The target is the transcription antitermination protein NusB from Synergistaceae.

Target sequence: MTRELPKKRRRARELALQLGYLMDMRQELGINEVLGSLPLDEEDPEVRDYAVALTSGLYRERQRLEGILRERLVGWRPERMVAVDRVAIRLAILEGYLERLVPFPVAISEAVELAKLFGTEDSGRFVNGVLGRIFKDLEDVNEESHPS

Starting binder: MEEAYEELIEYLEQVLEIFKRQGNKDAVKEVEKMLKIAKESGEKNIDKIMLLFLRFLAEYQKKRRQ

A model of the two together, with the target as the first chain:
């Protein structure tokens, strides 16, 4: 039972990446149009619900995610990133930092796997390097004066 | 729309080049079909082609990794 949740979440991330790519390329689409572009109601309910949560989060936070990428990618050329790499990175930041749904290492590992499935031959290494830097910076900002 | 179409064509061509370099003849054939459809359709079916291509990539890469 508990071993099924990681597989379901991995499937959900794949669906969210596909919808996130459409969202990135077709910025005029509303969230209902995006969610309606794949037959999510045919998925296992846990897969569907997590895919909807991730996709909705990408949509809701898209301006904030764009700001984080722009601010944190000094020295990295945006044009070197294929669109699916950007989506994988946004998913990791959403899942690991903005929503706190998984630990940072899990968010990074899952985004790298998405980049390997959908990206170019360099995408996994590229996403891993970018997220390692981003999450290190975000962790440092959040560490101060927080009670447990 | 036109920018999304151009980026999709570029993406398909990048992946096609990778599969050619790898000698993945079956994958080359499938990507060539999708590229032909994308070029013939122009912007008309772009959303469906995007999602079809991404589904193909996920399915293909999973088979290779296993």

Every structure and binding outcome here is computed rather than measured.

## Design 1

What happens when binder Glu7 goes to Leu and Asp47 to Glu?

The design ranks far below its parent, the starting binder. Glu7 originally rests on target Met25, while Asp47 touches target Leu22 and forms a salt bridge with Arg26. The mutant cannot be placed reliably, so neither mutation can be singled out.

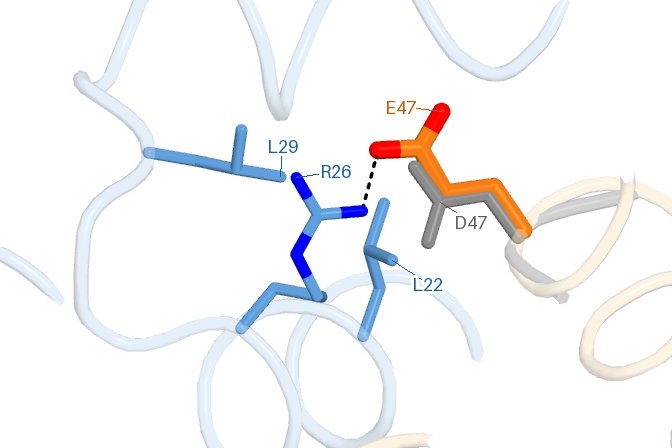
Asp47 to Glu, with the old side chain gray, the new orange, and target Leu22, Arg26 and Leu29 blue. Here and below, any dashes link polar atoms that lie close in one sampled model; the description keeps to bonds found in a majority of the models.

## Design 2

How do Asp47 to Gly and Leu54 to Trp fare?

The calculation strongly disfavors them and finds no convincing complex. Glycine cannot keep the salt bridge, and tryptophan may be too large for Leu54's place against target Gln18, Tyr21 and Phe118.

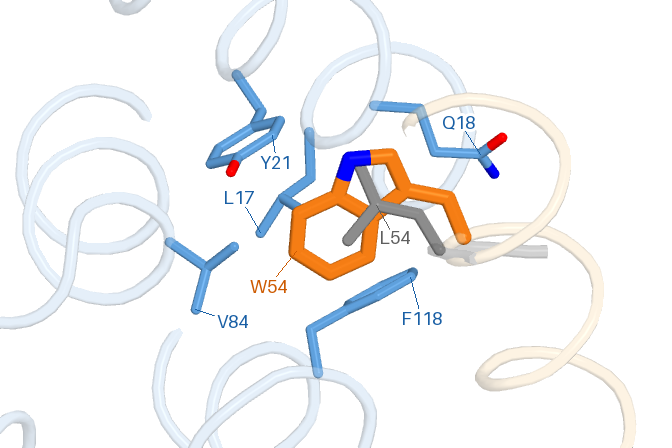
Leu54 to Trp, overlaid on the parent's pose beside target Gln18, Tyr21 and Phe118.

## Design 3

What about Met1 to Phe, Leu54 to Ile and Ala58 to Glu?

They are predicted to be highly deleterious, and the binder's placement becomes uncertain. In the parent, Met1 touches target Arg26 and Ala58 meets target Phe118. Putting a charge against that aromatic ring could be costly, as could reshaping Leu54.

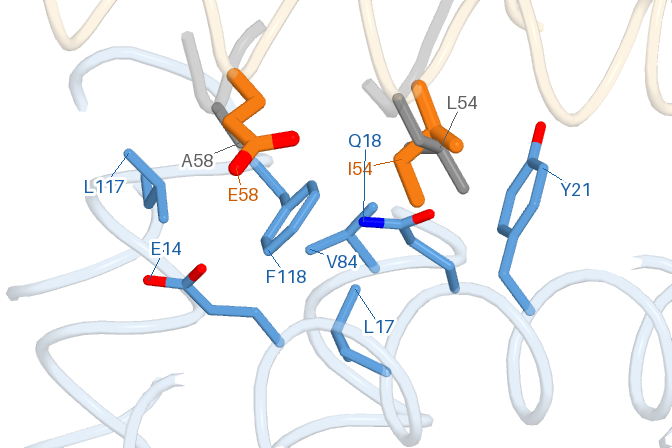
Leu54 to Ile and Ala58 to Glu near target Gln18, Tyr21 and Phe118.

## Design 4

What follows from Ala4 to Leu and Ala58 to Phe?

The design ranks far lower, with no dependable binding geometry. These alanines lie against target Met25 and Phe118, respectively, and one or both sites may lack room for more bulk.

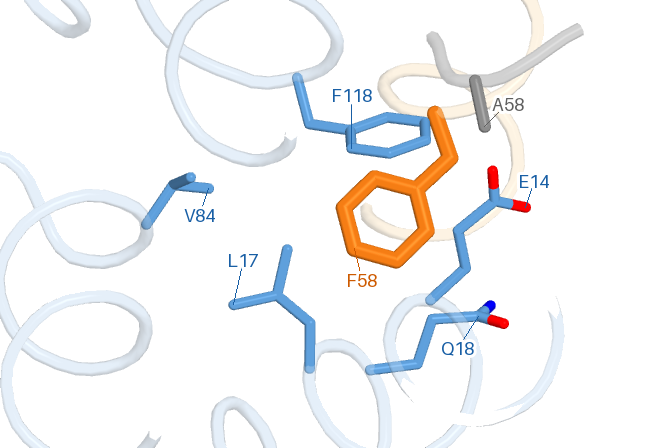
Ala58 to Phe near target Glu14, Gln18 and Phe118.

## Design 5

Where do Met1 to Asn, Phe19 to Tyr and Met50 to Ile rank?

They rank lower than the parent. Asn1 only grazes target Arg26, and position 19 has no steady contact before or after. Ile50 keeps target Tyr21 and Met25 and adds Leu22. Binder Ile46 gains packing against target Arg26, but binder Ile18 and Arg21 both lose target Glu121, which may outweigh the gains.

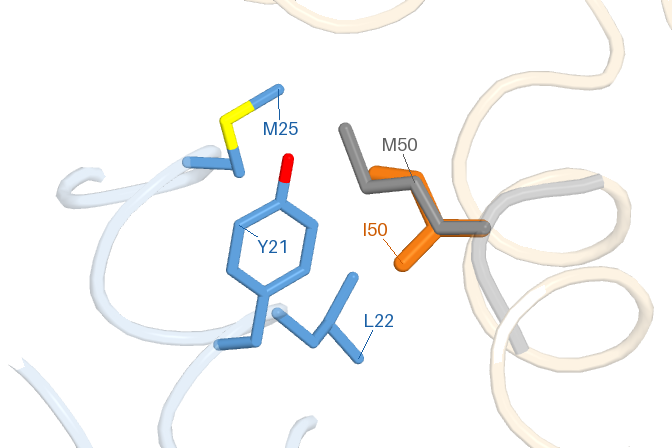
Met50 to Ile with target Tyr21, Leu22 and Met25.

## Design 6

What is the effect of Glu7 to Tyr, Ile46 to Val and Lys62 to Asn?

The combination is strongly disfavored, and no reliable complex emerges. The parent's Ile46 only brushes target Arg26, whereas Lys62 forms a salt bridge with target Glu14. Losing that charge, or crowding target Met25 with tyrosine, might contribute.

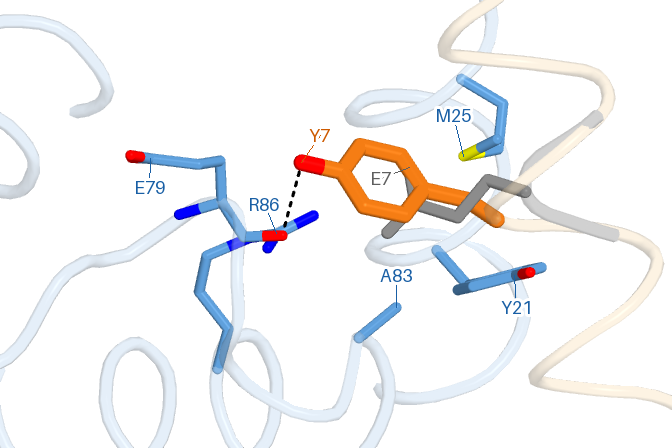
Glu7 to Tyr near target Tyr21, Met25 and Arg86.

## Design 7

How does the calculation treat Leu51 to Ile, Gln61 to Leu and Lys62 to Tyr?

It ranks them far lower and cannot settle the binder's position. In the parent, Leu51 meets target Gln18, Ser37 and Leu38, and Gln61 meets target Leu117. Lys62's charge is again removed, though its share of the cost is unknown.

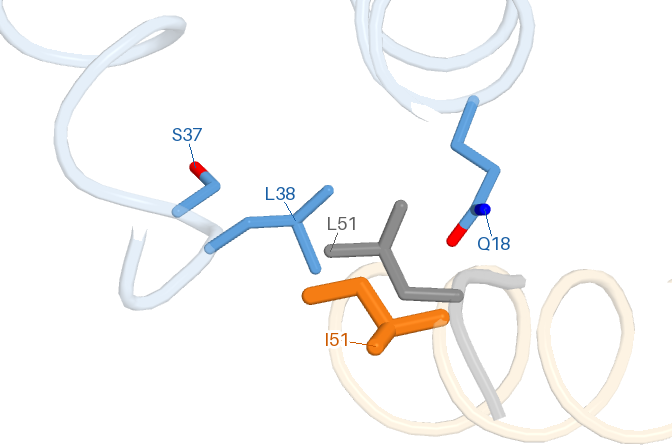
Leu51 to Ile, overlaid on the parent's pose beside target Gln18, Ser37 and Leu38.

## Design 8

What if Leu51 to Ile comes with Ala58 to Ser instead?

This pair is predicted to be deleterious. Ile51 keeps target Gln18 and Leu38 but loses Ser37, perhaps because it branches closer to the backbone. Ser58 still meets target Phe118, though its hydroxyl may suit that nonpolar surface poorly.

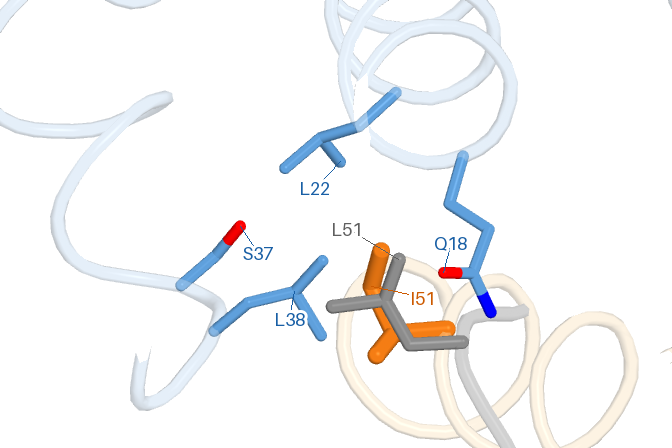
Leu51 to Ile with target Gln18, Leu22, Ser37 and Leu38.

## Design 9

How do Leu51 to Asn and Leu54 to Val compare with the parent?

They rank far lower, without a trustworthy bound model. Both leucines originally lean on target Gln18 and nearby residues. Making one polar and shortening the other probably thins the central packing.

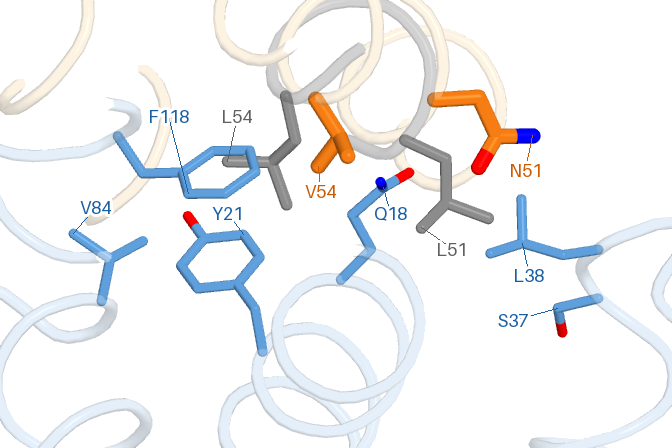
Leu51 to Asn and Leu54 to Val, overlaid on the parent's pose beside target Gln18, Tyr21 and Leu38.

## Design 10

What comes of Ala38 to Leu and Arg55 to Ser?

The calculation favors this design, which becomes the parent. Binder position 38 has no steady target contact in either form. Arg55 skims target Gln18, Leu38 and Pro39, while Ser55 skims only Gln18, and binder Met50 gains target Leu22. The helices may settle more snugly, but the contacts do not reveal which mutation helps.

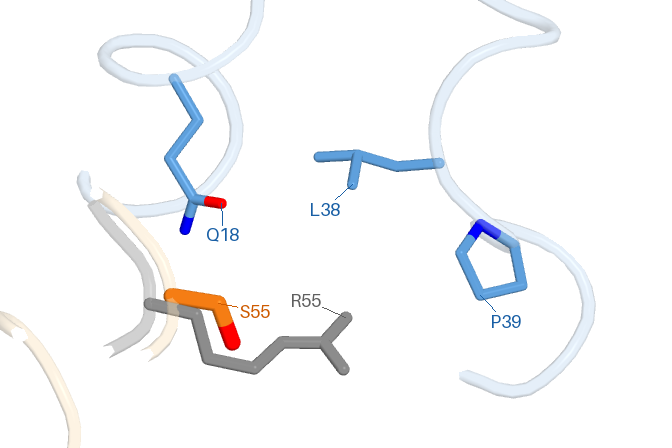
Arg55 to Ser near target Gln18, Leu38 and Pro39.

## Design 11

On this parent, what do Leu54 to Asn, Ala58 to Gly and Gln61 to Phe do?

They are strongly disfavored, leaving the complex unresolved. All three original residues contact target Leu117 or Phe118. Polar asparagine is plausibly a poor substitute for leucine on this hydrophobic patch, although the mutations cannot be separated.

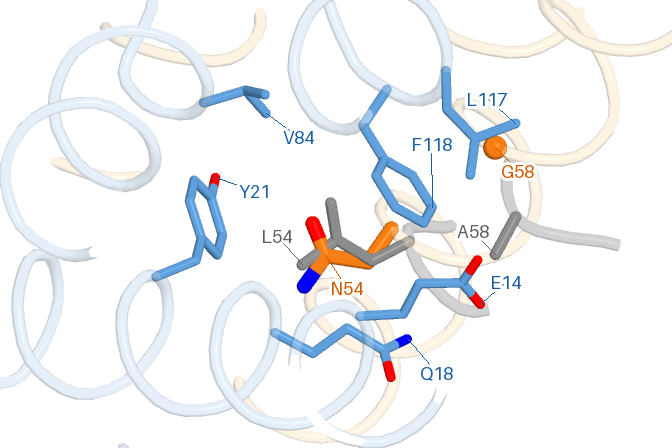
Leu54 to Asn and Ala58 to Gly near target Tyr21, Leu117 and Phe118.

## Design 12

What is predicted for Asp47 to Tyr and Leu57 to Asp?

The design ranks far lower and has no credible placement. Tyrosine gives up the salt bridge to target Arg26, while aspartate brings a charge where Leu57 covered target Phe118. Either could account for the drop.

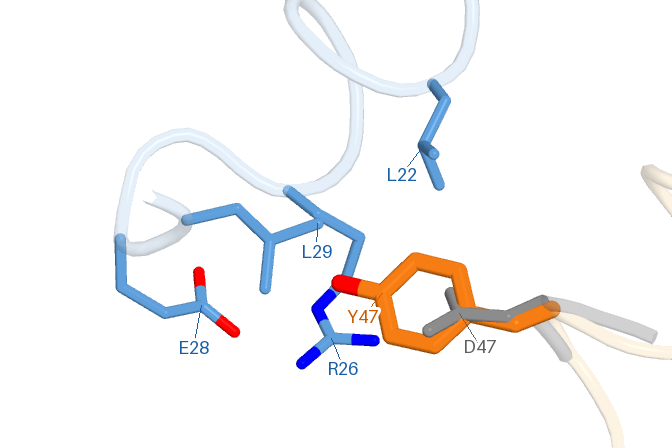
Asp47 to Tyr, overlaid on the parent's pose beside target Leu22 and Arg26.

## Design 13

How about Met1 to Lys and Glu7 to Met?

Together they are predicted to be roughly neutral, and the parent stays. Lys1 trades packing against target Arg26 for a close approach of like charges. Met7 keeps target Met25 but loses the salt bridge this parent makes with target Arg86. These positions appear fairly tolerant.

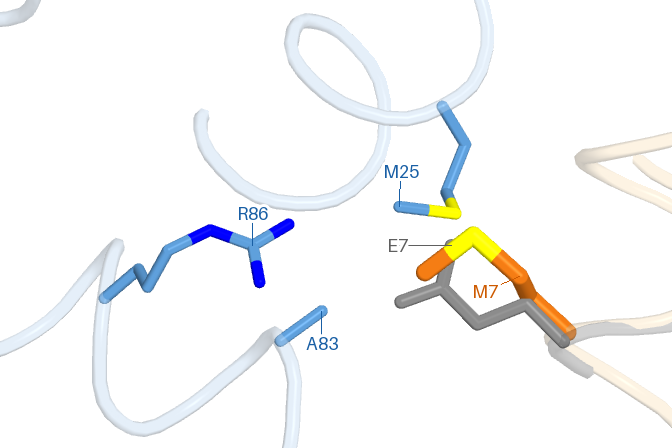
Glu7 to Met with target Met25, Ala83 and Arg86.

## Design 14

Where do Ala4 to Gly and Lys62 to Arg leave the design?

It ranks far lower. Gly4 nearly loses touch with target Met25. Arg62 keeps the salt bridge to target Glu14 and stays near target Arg11, but no longer packs against Glu14. Binder Ser55 gains a hydrogen bond to target Gln18. These modest shifts do not fully explain so large a drop; glycine may also loosen the first helix.

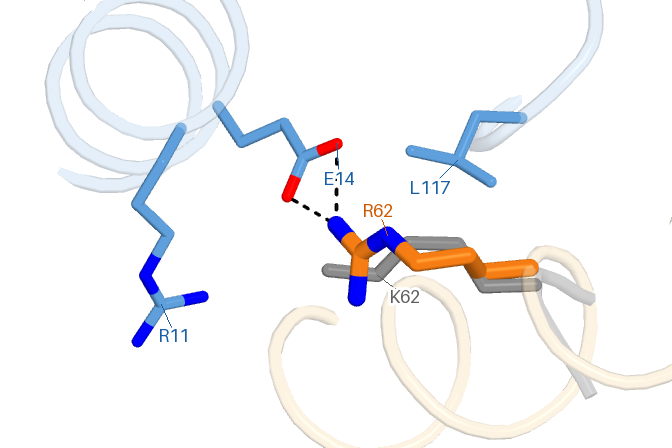
Lys62 to Arg with target Arg11, Glu14 and Leu117.

## Design 15

What results from Val15 to Ile and Gln61 to Asn?

The pair is predicted to be beneficial and is carried forward. Unlike valine, Ile15 just reaches target Phe118, Gly119 and Thr120. Asn61 stays against target Leu117 and adds a hydrogen bond to its backbone, while binder Lys62 gains contact with the same leucine. The shorter amide may fit this spacing better, though isoleucine could also contribute.

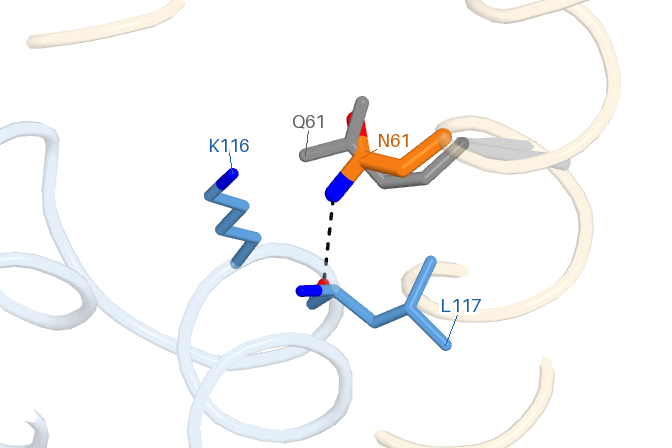
Gln61 to Asn with target Lys116 and Leu117.

## Design 16

How do Gln14 to Leu and Leu54 to Lys perform?

The calculation strongly disfavors them and yields no clear binding mode. Binder Gln14 had only a glancing contact with target Val82. The likelier cause is burying lysine's charge beside target Tyr21 and Phe118.

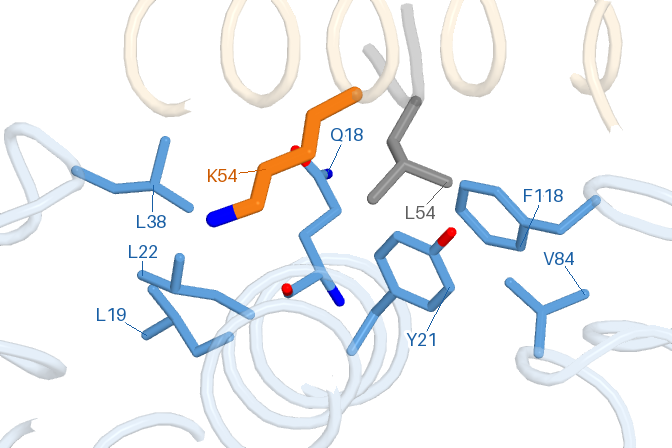
Leu54 to Lys, overlaid on the parent's pose beside target Gln18, Tyr21 and Phe118.

## Design 17

What happens with Tyr11 to Phe, Asn24 to Glu and Ala58 to Gly?

The design ranks higher, and all three are kept. Phe11 retains target Val82 and Val84 but loses target Tyr21 and the hydrogen bond to the backbone of target Phe118. Gly58 now only brushes Phe118, and position 24 still has no steady contact. Meanwhile, binder Glu7 gains a salt bridge to target Arg86, and binder Ile15 settles against target Thr120. A small repositioning may offset the losses, but no single mutation can take credit.

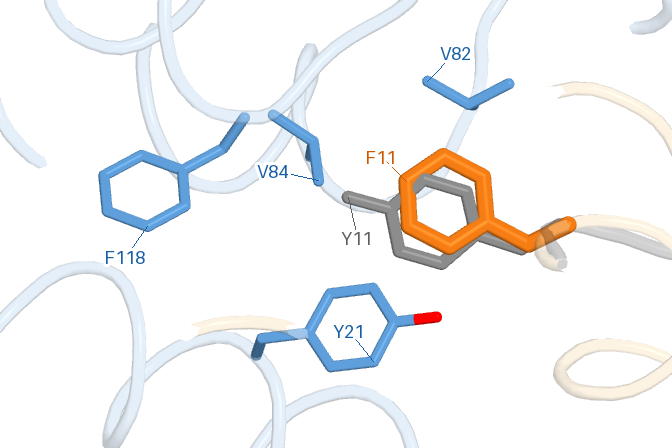
Tyr11 to Phe with target Tyr21, Val82, Val84 and Phe118.

## What the predictions favor

Design 17 is the best overall, ranking far above the start with a confidently predicted interface. It carries Tyr11 to Phe, Val15 to Ile, Asn24 to Glu, Ala38 to Leu, Arg55 to Ser, Ala58 to Gly and Gln61 to Asn.

Final binder: MEEAYEELIEFLEQILEIFKRQGEKDAVKEVEKMLKILKESGEKNIDKIMLLFLSFLGEYNKKRRQ

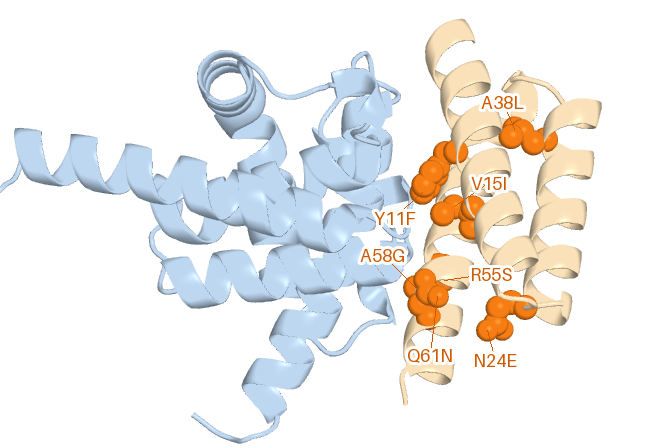
The final complex, with the target pale blue, the binder pale orange and mutated side chains as orange spheres.

The predictions favor a hydrophobic center, with binder Met50, Leu51, Leu54 and Leu57 covering target Gln18, Tyr21, Leu22 and Phe118. Nonpolar binder residues Ala4, Phe11, Ile15 and Ile18 extend it across target Met25, Val82, Val84 and Thr120. Binder position 58 appears to suit a very small residue, and position 61 a short amide that reaches the backbone of target Leu117.

Complementary charges surround this center: binder Glu7, Asp47 and Glu59 pair with target Arg86, Arg26 and Arg11, and binder Arg21, Lys62 and Arg65 with target Glu121, Glu14 and Glu113, respectively.

The calculations argue against replacing binder Asp47, Leu51, Leu54 or Lys62, adding charge to the center, or enlarging position 58. Because the mutations always come in groups, each of these preferences remains an inference.